Biochemist: The target is an RNA-binding protein from Pseudomonadota.

Target sequence: MAELWIGNVADDVTDEEIKEFLIRYGFPAFDEIQRVPGAGSRPAVLLTFNNVEPHSLRSLEGRVHNLFWKNRTINVNVVPPREEE

Starting nanobody: EVQLVESGGGLVQPGGSLRLSCAASGFTISTAIMGWFRQAPGQEREFVALIMRGNTVLDYSDSARGRFTISRDNAKNTVYLQMNSLKPEDTGVYFCAAERLSRGAKVLRFAYWGQGTQVTVSS

Structure prediction before any mutation:
């Protein structure tokens, strides 16, 4: 399982638009999306990829991190695996 | 009971530094998104920095980038904000907040907030 954070994605960008964007840049399709409204700041999404290893996404991260998309510069980070919980 | 307690605020001259601390209890910070937010008088609360497990910094605001560093100490269950090169416009109340992450939720909200610590940058 892998998780990907995309910061500064406007609330009105649809789940499908995000999925299609990432597939265009070589990502697999995500299995789950959770919205983070940004508490009056920068909205974000947290994406879950059930059968993907985090390291597989790290090589793709650079393709989209700091990219200007949907009128915003987005921040993309692969989230480290859960451990020591 | 979940609690977040901020400390480390104070009065500092422009160009100075402060280190804020946020001690968490009632949950383990390594499983959550932790963040710092601030609010100046008469202004909306604004995002400053976010950190997730594994010391992954998720984002900084444009005003914080390059000057502030968010970090954590999982053993102390504490999040920090190192603030360097402080400016008068950094003045405000700084809040620690937590999103505890649930796989089932469609929307992640920062449900837990501290009471805030005052930072004043003035000559």
């Amino acid at each position: 399982m892998a998780e990907l954070w995309i910061g500064n994605v406007a609330d009105d960008v649809t789940d499908e638009e995000i999925k299609e964007f990432l597939i265009r840049y070589g990502f697999p399709a995500f299995d789950e999306i959770q919205r983070v409204p940004g508490a009056g700041s920068r909205p974000a999404v947290l994406l879950t990829f059930n059968n993907v290893e985090p390291h597989s996404l790290r090589s793709l991260e650079g393709r989209v991190h700091n990219l200007f998309w949907k009128n915003r510069t987005i921040n993309v980070n692969v989230v480290p695996p859960r451990e020591e919980e | 009971e979940v609690q977040l307690v901020e400390s480390g605020g104070g009065l500092v001259q422009p160009g100075g530094s402060l280190r804020l601390s946020c001690a968490a209890s009632g949950f383990t910070i390594s499983t959550a998104i932790m963040g710092w937010f601030r609010q100046a008088p008469g202004q909306e609360r604004e995002f400053v920095a976010l950190i997730m497990r594994g010391n992954t910094v998720l984002d900084y605001s444009d005003s914080a980038r390059g000057r502030f560093t968010i970090s954590r100490d999982n053993a102390k269950n504490t999040v920090y904000l190192q603030m360097n090169s402080l400016k008068p416009e950094d003045t405000g109340v700084y809040f620690c907040a937590a999103e505890r992450l649930s796989r089932g939720a469609k929307v992640l909200r920062f449900a837990y907030w501290g009471q805030g610590t005052q930072v004043t940058v003035s000559s």

Structural biologist: All the structures and outcomes here come from computational predictions of the interface, and none is measured.

Biochemist: Numbering each chain sequentially, what does L101D do in the binder's CDR3?

Structural biologist: Leu101 only grazes the target's Leu46 and Arg82. The swap is predicted to be neutral, so leucine stays. Aspartate finds no lasting partner, which suggests this side chain contributes little in the starting design.

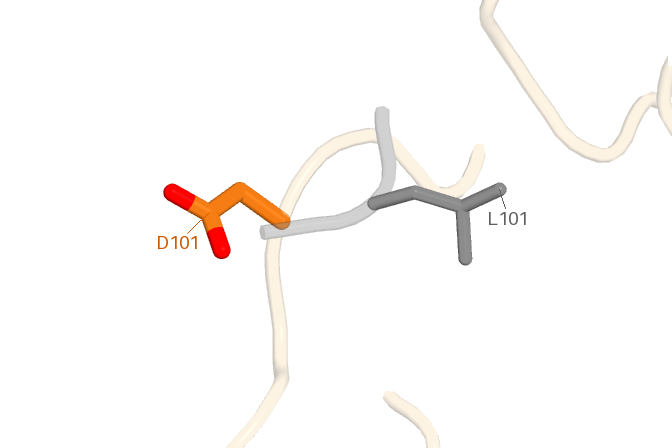
L101D, with the old binder overlaid on the new pose, the old side chain gray and the new orange; target residues, blue in other close-ups, are too distant to appear. Throughout, dashed lines are the polar contacts of just the one model drawn; some don't hold up in repeat predictions, and the text doesn't count them.

Biochemist: And A105S, in the same loop?

Structural biologist: Ala105 hydrogen-bonds through its backbone to target Gln34. The design ranks about level, and alanine remains. Serine makes the same bond, which plausibly works with either small side chain.

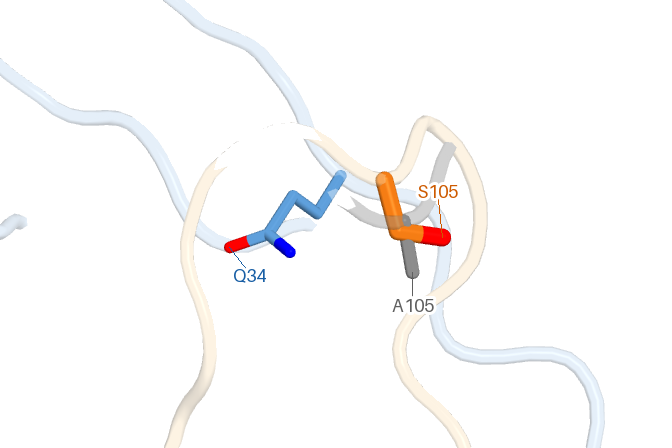
A105S beside target Gln34.

Biochemist: What about G54E in CDR2?

Structural biologist: Gly54 makes only glancing contact with target Pro80. Predicted affinity increases, making this the best design so far. Glu54 rests against Pro80, as does its binder neighbor Arg53. Glutamate's methylene groups probably offer the proline ring a surface that glycine lacks.

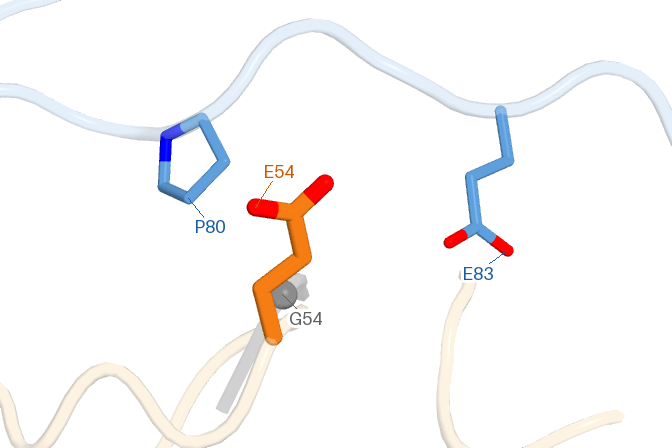
G54E with target Pro80 and Glu83.

Biochemist: With Glu54 carried forward, how does T31H fare in CDR1?

Structural biologist: Thr31 has no consistent partner in this design. The ranking hardly moves, so the swap is dropped. Histidine reaches target Glu83, but that contact alone seems to add little.

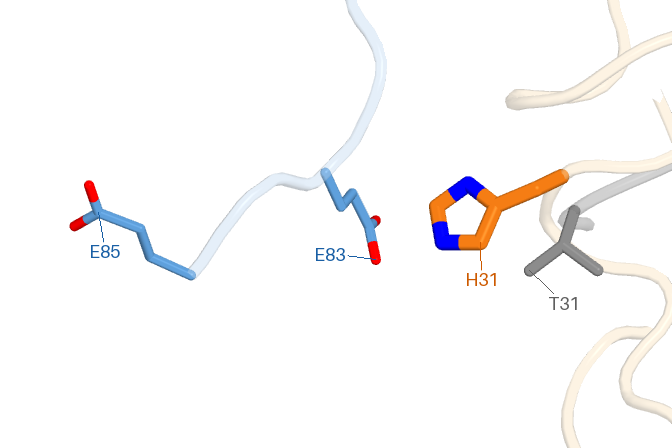
T31H near target Glu83 and Glu85.

Biochemist: What happens with D59H in CDR2?

Structural biologist: Asp59 lies against target Arg42 and forms a salt bridge with it. The swap is expected to hurt, so aspartate stays. Histidine still touches Arg42, but the bridge disappears and the binder shifts. A mostly uncharged ring is probably a poor substitute for the carboxylate.

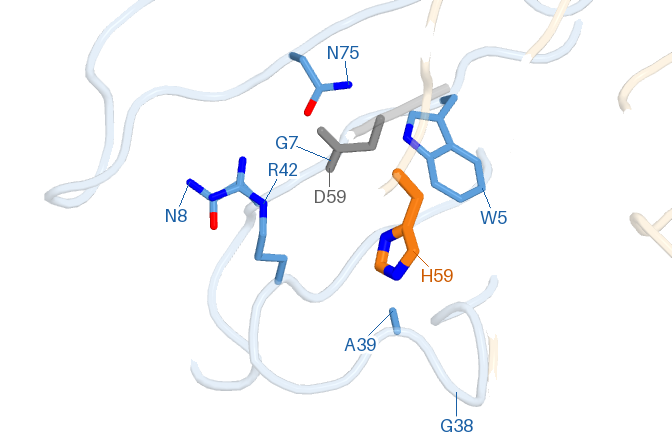
D59H among target residues including Trp5, Arg42 and Asn75.

Biochemist: And V107W in CDR3?

Structural biologist: Val107 sits against target Pro37. Tryptophan underperforms in silico and is set aside. It touches target Arg35 as well as Pro37, while binder Arg53 loses its hold on target Pro81. The bulky ring may disturb the fit elsewhere.

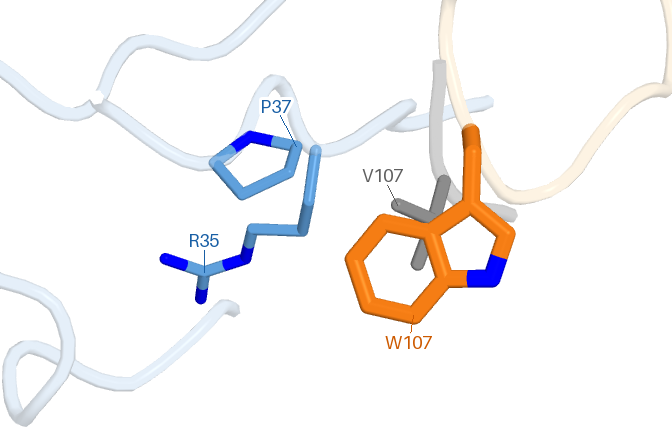
V107W with target Arg35 and Pro37.

Biochemist: Back in CDR2, what does D59Y do?

Structural biologist: It replaces the aspartate paired with target Arg42. This design ranks lower than the best design so far. Tyrosine contacts the target's Trp5, Gly7, Arg42 and Ala44 and hydrogen-bonds to nearby backbone, yet the pose moves and the salt bridge is gone. As with histidine, the missing charge is the likely cost, and Asp59 stays.

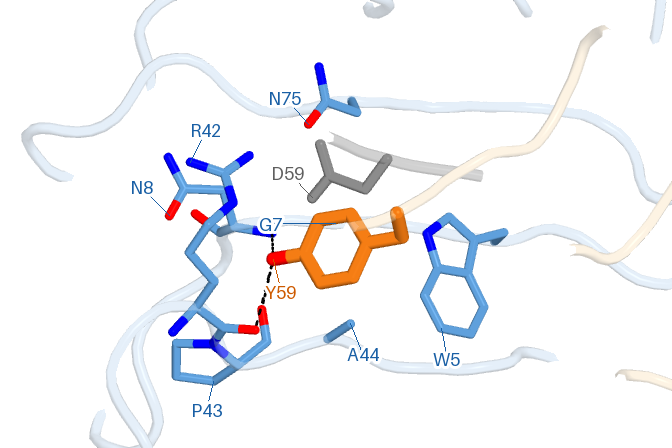
D59Y amid target residues including Trp5, Gly7, Arg42 and Ala44.

Biochemist: What about L108T in CDR3?

Structural biologist: Leu108 nestles against the target's Gln34, Val36 and Leu46, and its backbone pairs with that of target Arg35. Predicted affinity decreases sharply, so leucine is retained. The threonine variant cannot be placed reliably on the target, leaving its contacts unknown. A short, polar side chain probably cannot cover this largely hydrophobic strand surface.

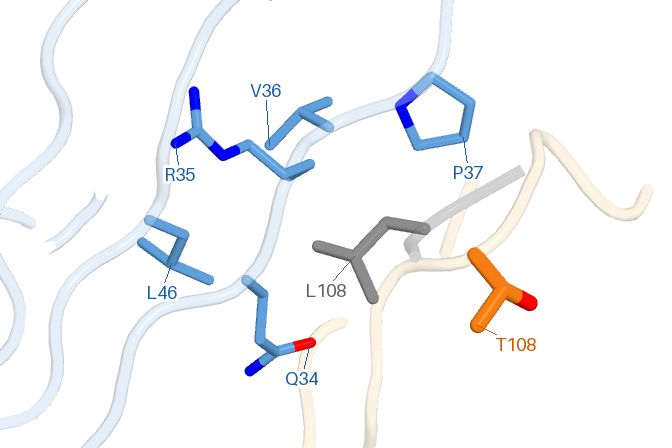
L108T with target Gln34, Arg35, Val36, Pro37 and Leu46.

Biochemist: How does M52F fare in CDR2?

Structural biologist: Met52 leans on target Val79. The swap is predicted to be neutral and is not kept. Phenylalanine touches both Val79 and target Leu46, but binder Arg53 loses a hydrogen bond to the backbone of target Pro81. The gains and losses may cancel.

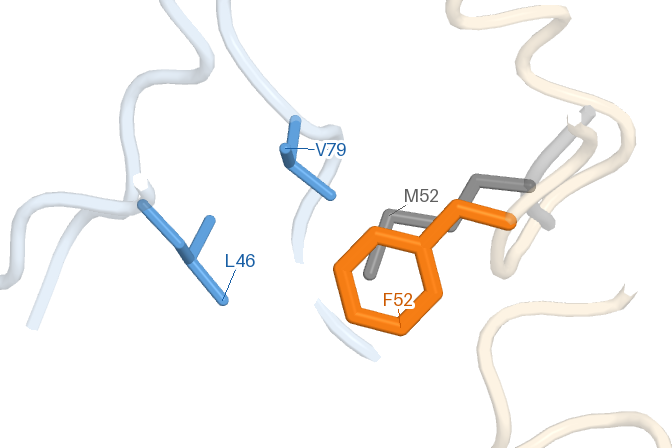
M52F beside target Leu46 and Val79.

Biochemist: And T31N in CDR1?

Structural biologist: Thr31 still lacks a stable contact. Asparagine outperforms it in silico and joins Glu54 in the best design so far. Asn31 meets the target's Arg82 and Glu83 and hydrogen-bonds to the Glu83 backbone, while binder Ser30 also reaches that glutamate. Since histidine touches Glu83 without benefit, the hydrogen bond is a plausible source of the gain.

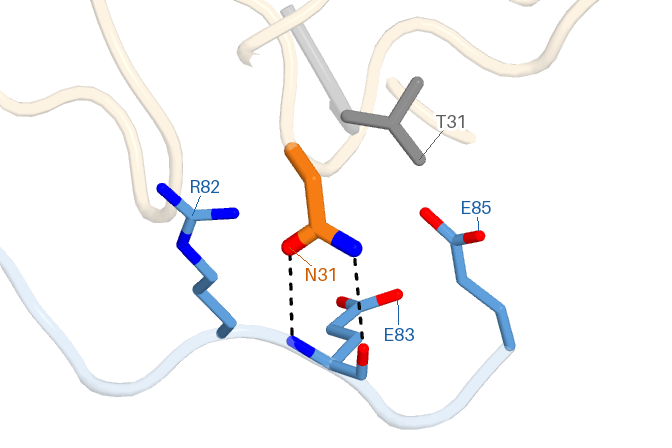
T31N with target Arg82, Glu83 and Glu85.

Biochemist: From there, what does V57N do in CDR2?

Structural biologist: Val57 just brushes target Asn77. The design ranks far lower, so valine stays. Asn57 touches target Pro80, and binder Arg53 lets go of target Pro81. Those changes hardly explain so large a drop; perhaps the beta-branched valine supports the shape of CDR2.

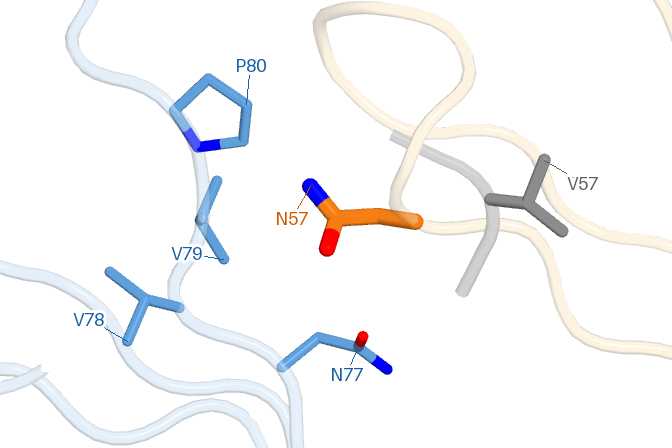
V57N with target Asn77, Val78, Val79 and Pro80.

Biochemist: What does L101D do with Glu54 and Asn31 in the binder?

Structural biologist: Leu101 in CDR3 again lies at the fringe of the target's Leu46 and Arg82. Here the swap is predicted to be deleterious and is rejected. Aspartate gains a salt bridge to Arg82, while binder Ser30 loses target Glu83. The contacts give no clear cause, though an exposed charge pair may not repay the cost of shedding water.

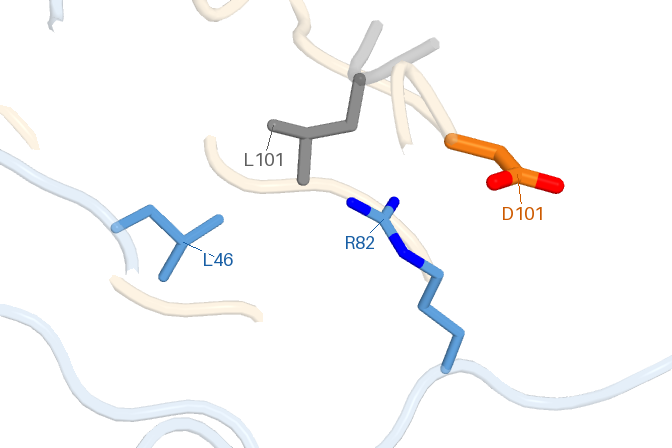
L101D near target Leu46 and Arg82.

Biochemist: And R53W in CDR2?

Structural biologist: Arg53 forms a salt bridge with target Glu3 and hydrogen-bonds to the backbone of the target's Pro80 and Pro81, though it lies near the like-charged target Arg82. Predicted affinity decreases, and arginine is kept. Tryptophan preserves those backbone bonds and touches the target's Val79, Pro80 and Arg82. Losing the Glu3 bridge apparently outweighs any relief from repulsion.

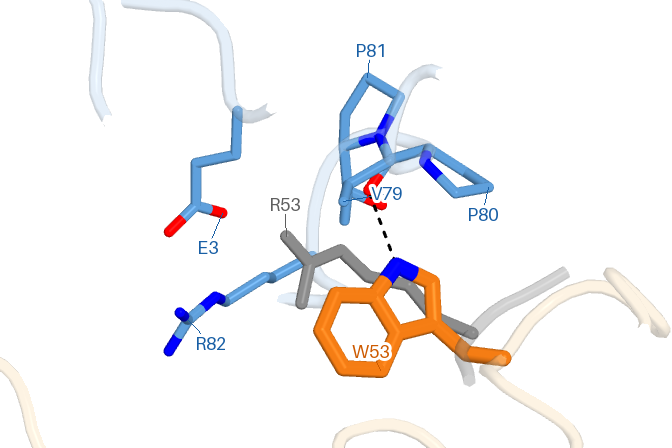
R53W with target Glu3 and Val79 through Arg82.

Biochemist: What about L58T, also in CDR2?

Structural biologist: Leu58 presses against target Trp5, and its backbone hydrogen-bonds to target Asn75. The swap is expected to hurt badly, so leucine remains. Threonine holds neither contact. It is probably too short and polar to cover the indole ring.

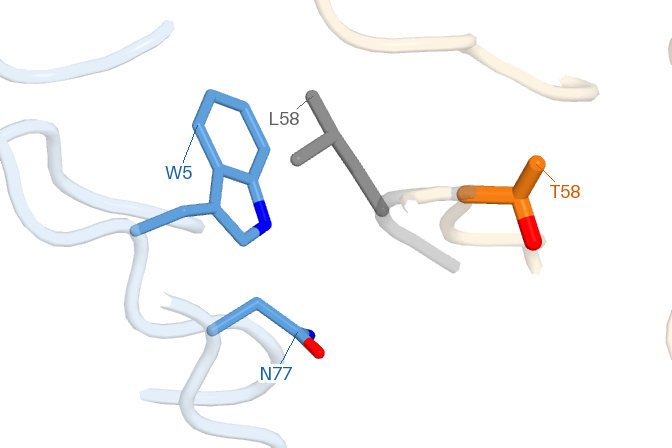
L58T with target Trp5 and Asn77.

Biochemist: How does nearby T56Y fare?

Structural biologist: Thr56 rests on target Pro80. Tyrosine underperforms in silico and is not adopted. It keeps that contact and adds a hydrogen bond to target Asn77, but binder Arg53 no longer lies snugly against Pro80. The larger ring may crowd this part of the loop.

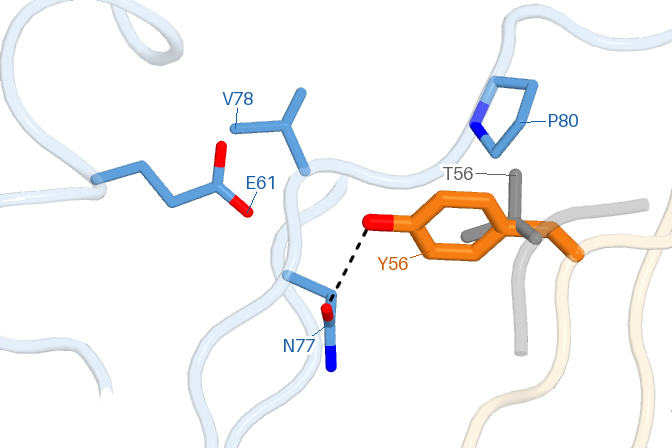
T56Y with target residues including Asn77 and Pro80.

Biochemist: And M52F, now that the binder carries Asn31?

Structural biologist: Met52 in CDR2 still contacts target Val79. This time the design ranks higher, and the swap is kept. Phe52 also sits on Val79; elsewhere, binder Arg103 gains a salt bridge to target Glu32, and binder Thr56 leaves target Pro80. The rigid ring may suit the pose adopted with Asn31, although its own contacts do not explain why the two backgrounds differ.

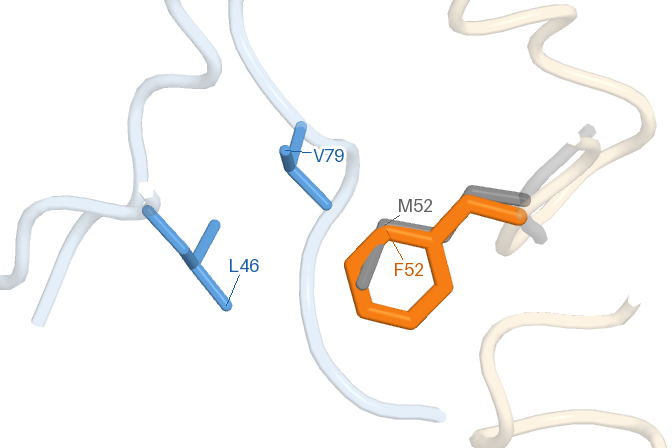
M52F with target Leu46 and Val79.

Biochemist: Which design is best overall?

Structural biologist: The one combining T31N, M52F and G54E. It ranks far higher than the start, and its interface is confidently predicted.

Final sequence: EVQLVESGGGLVQPGGSLRLSCAASGFTISNAIMGWFRQAPGQEREFVALIFRENTVLDYSDSARGRFTISRDNAKNTVYLQMNSLKPEDTGVYFCAAERLSRGAKVLRFAYWGQGTQVTVSS

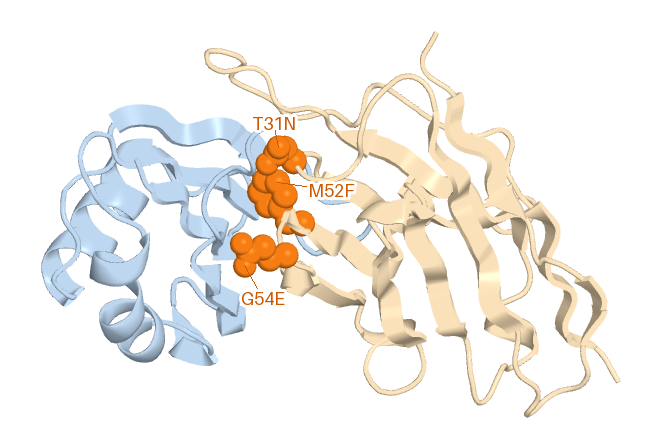
The final complex, with the target pale blue, the binder pale orange and the side chains that differ from the start as orange spheres.

Biochemist: So what does this target want from a binder?

Structural biologist: The predictions favor hydrophobic side chains against its strands: binder Leu108 on the target's Val36 and Leu46, and binder Leu58 on target Trp5, with the CDR3 backbone bonding along target residues Glu32 to Arg35. They also favor matched charges, with binder Asp59 facing target Arg42 and binder Arg53 facing target Glu3. Along the target's Val79 to Glu85 loop, they prefer a hydrogen-bonding Asn31, a Glu54 that reaches the proline and, with Asn31 present, an aromatic Phe52.

They disfavor threonine in place of either anchoring leucine, losing either of those salt bridges, asparagine at binder position 57, aspartate at 101 in the improved binder, and the large aromatics tried at 56 and 107. Extra contacts do not reliably raise predicted affinity, and a swap's effect can depend on the rest of the binder.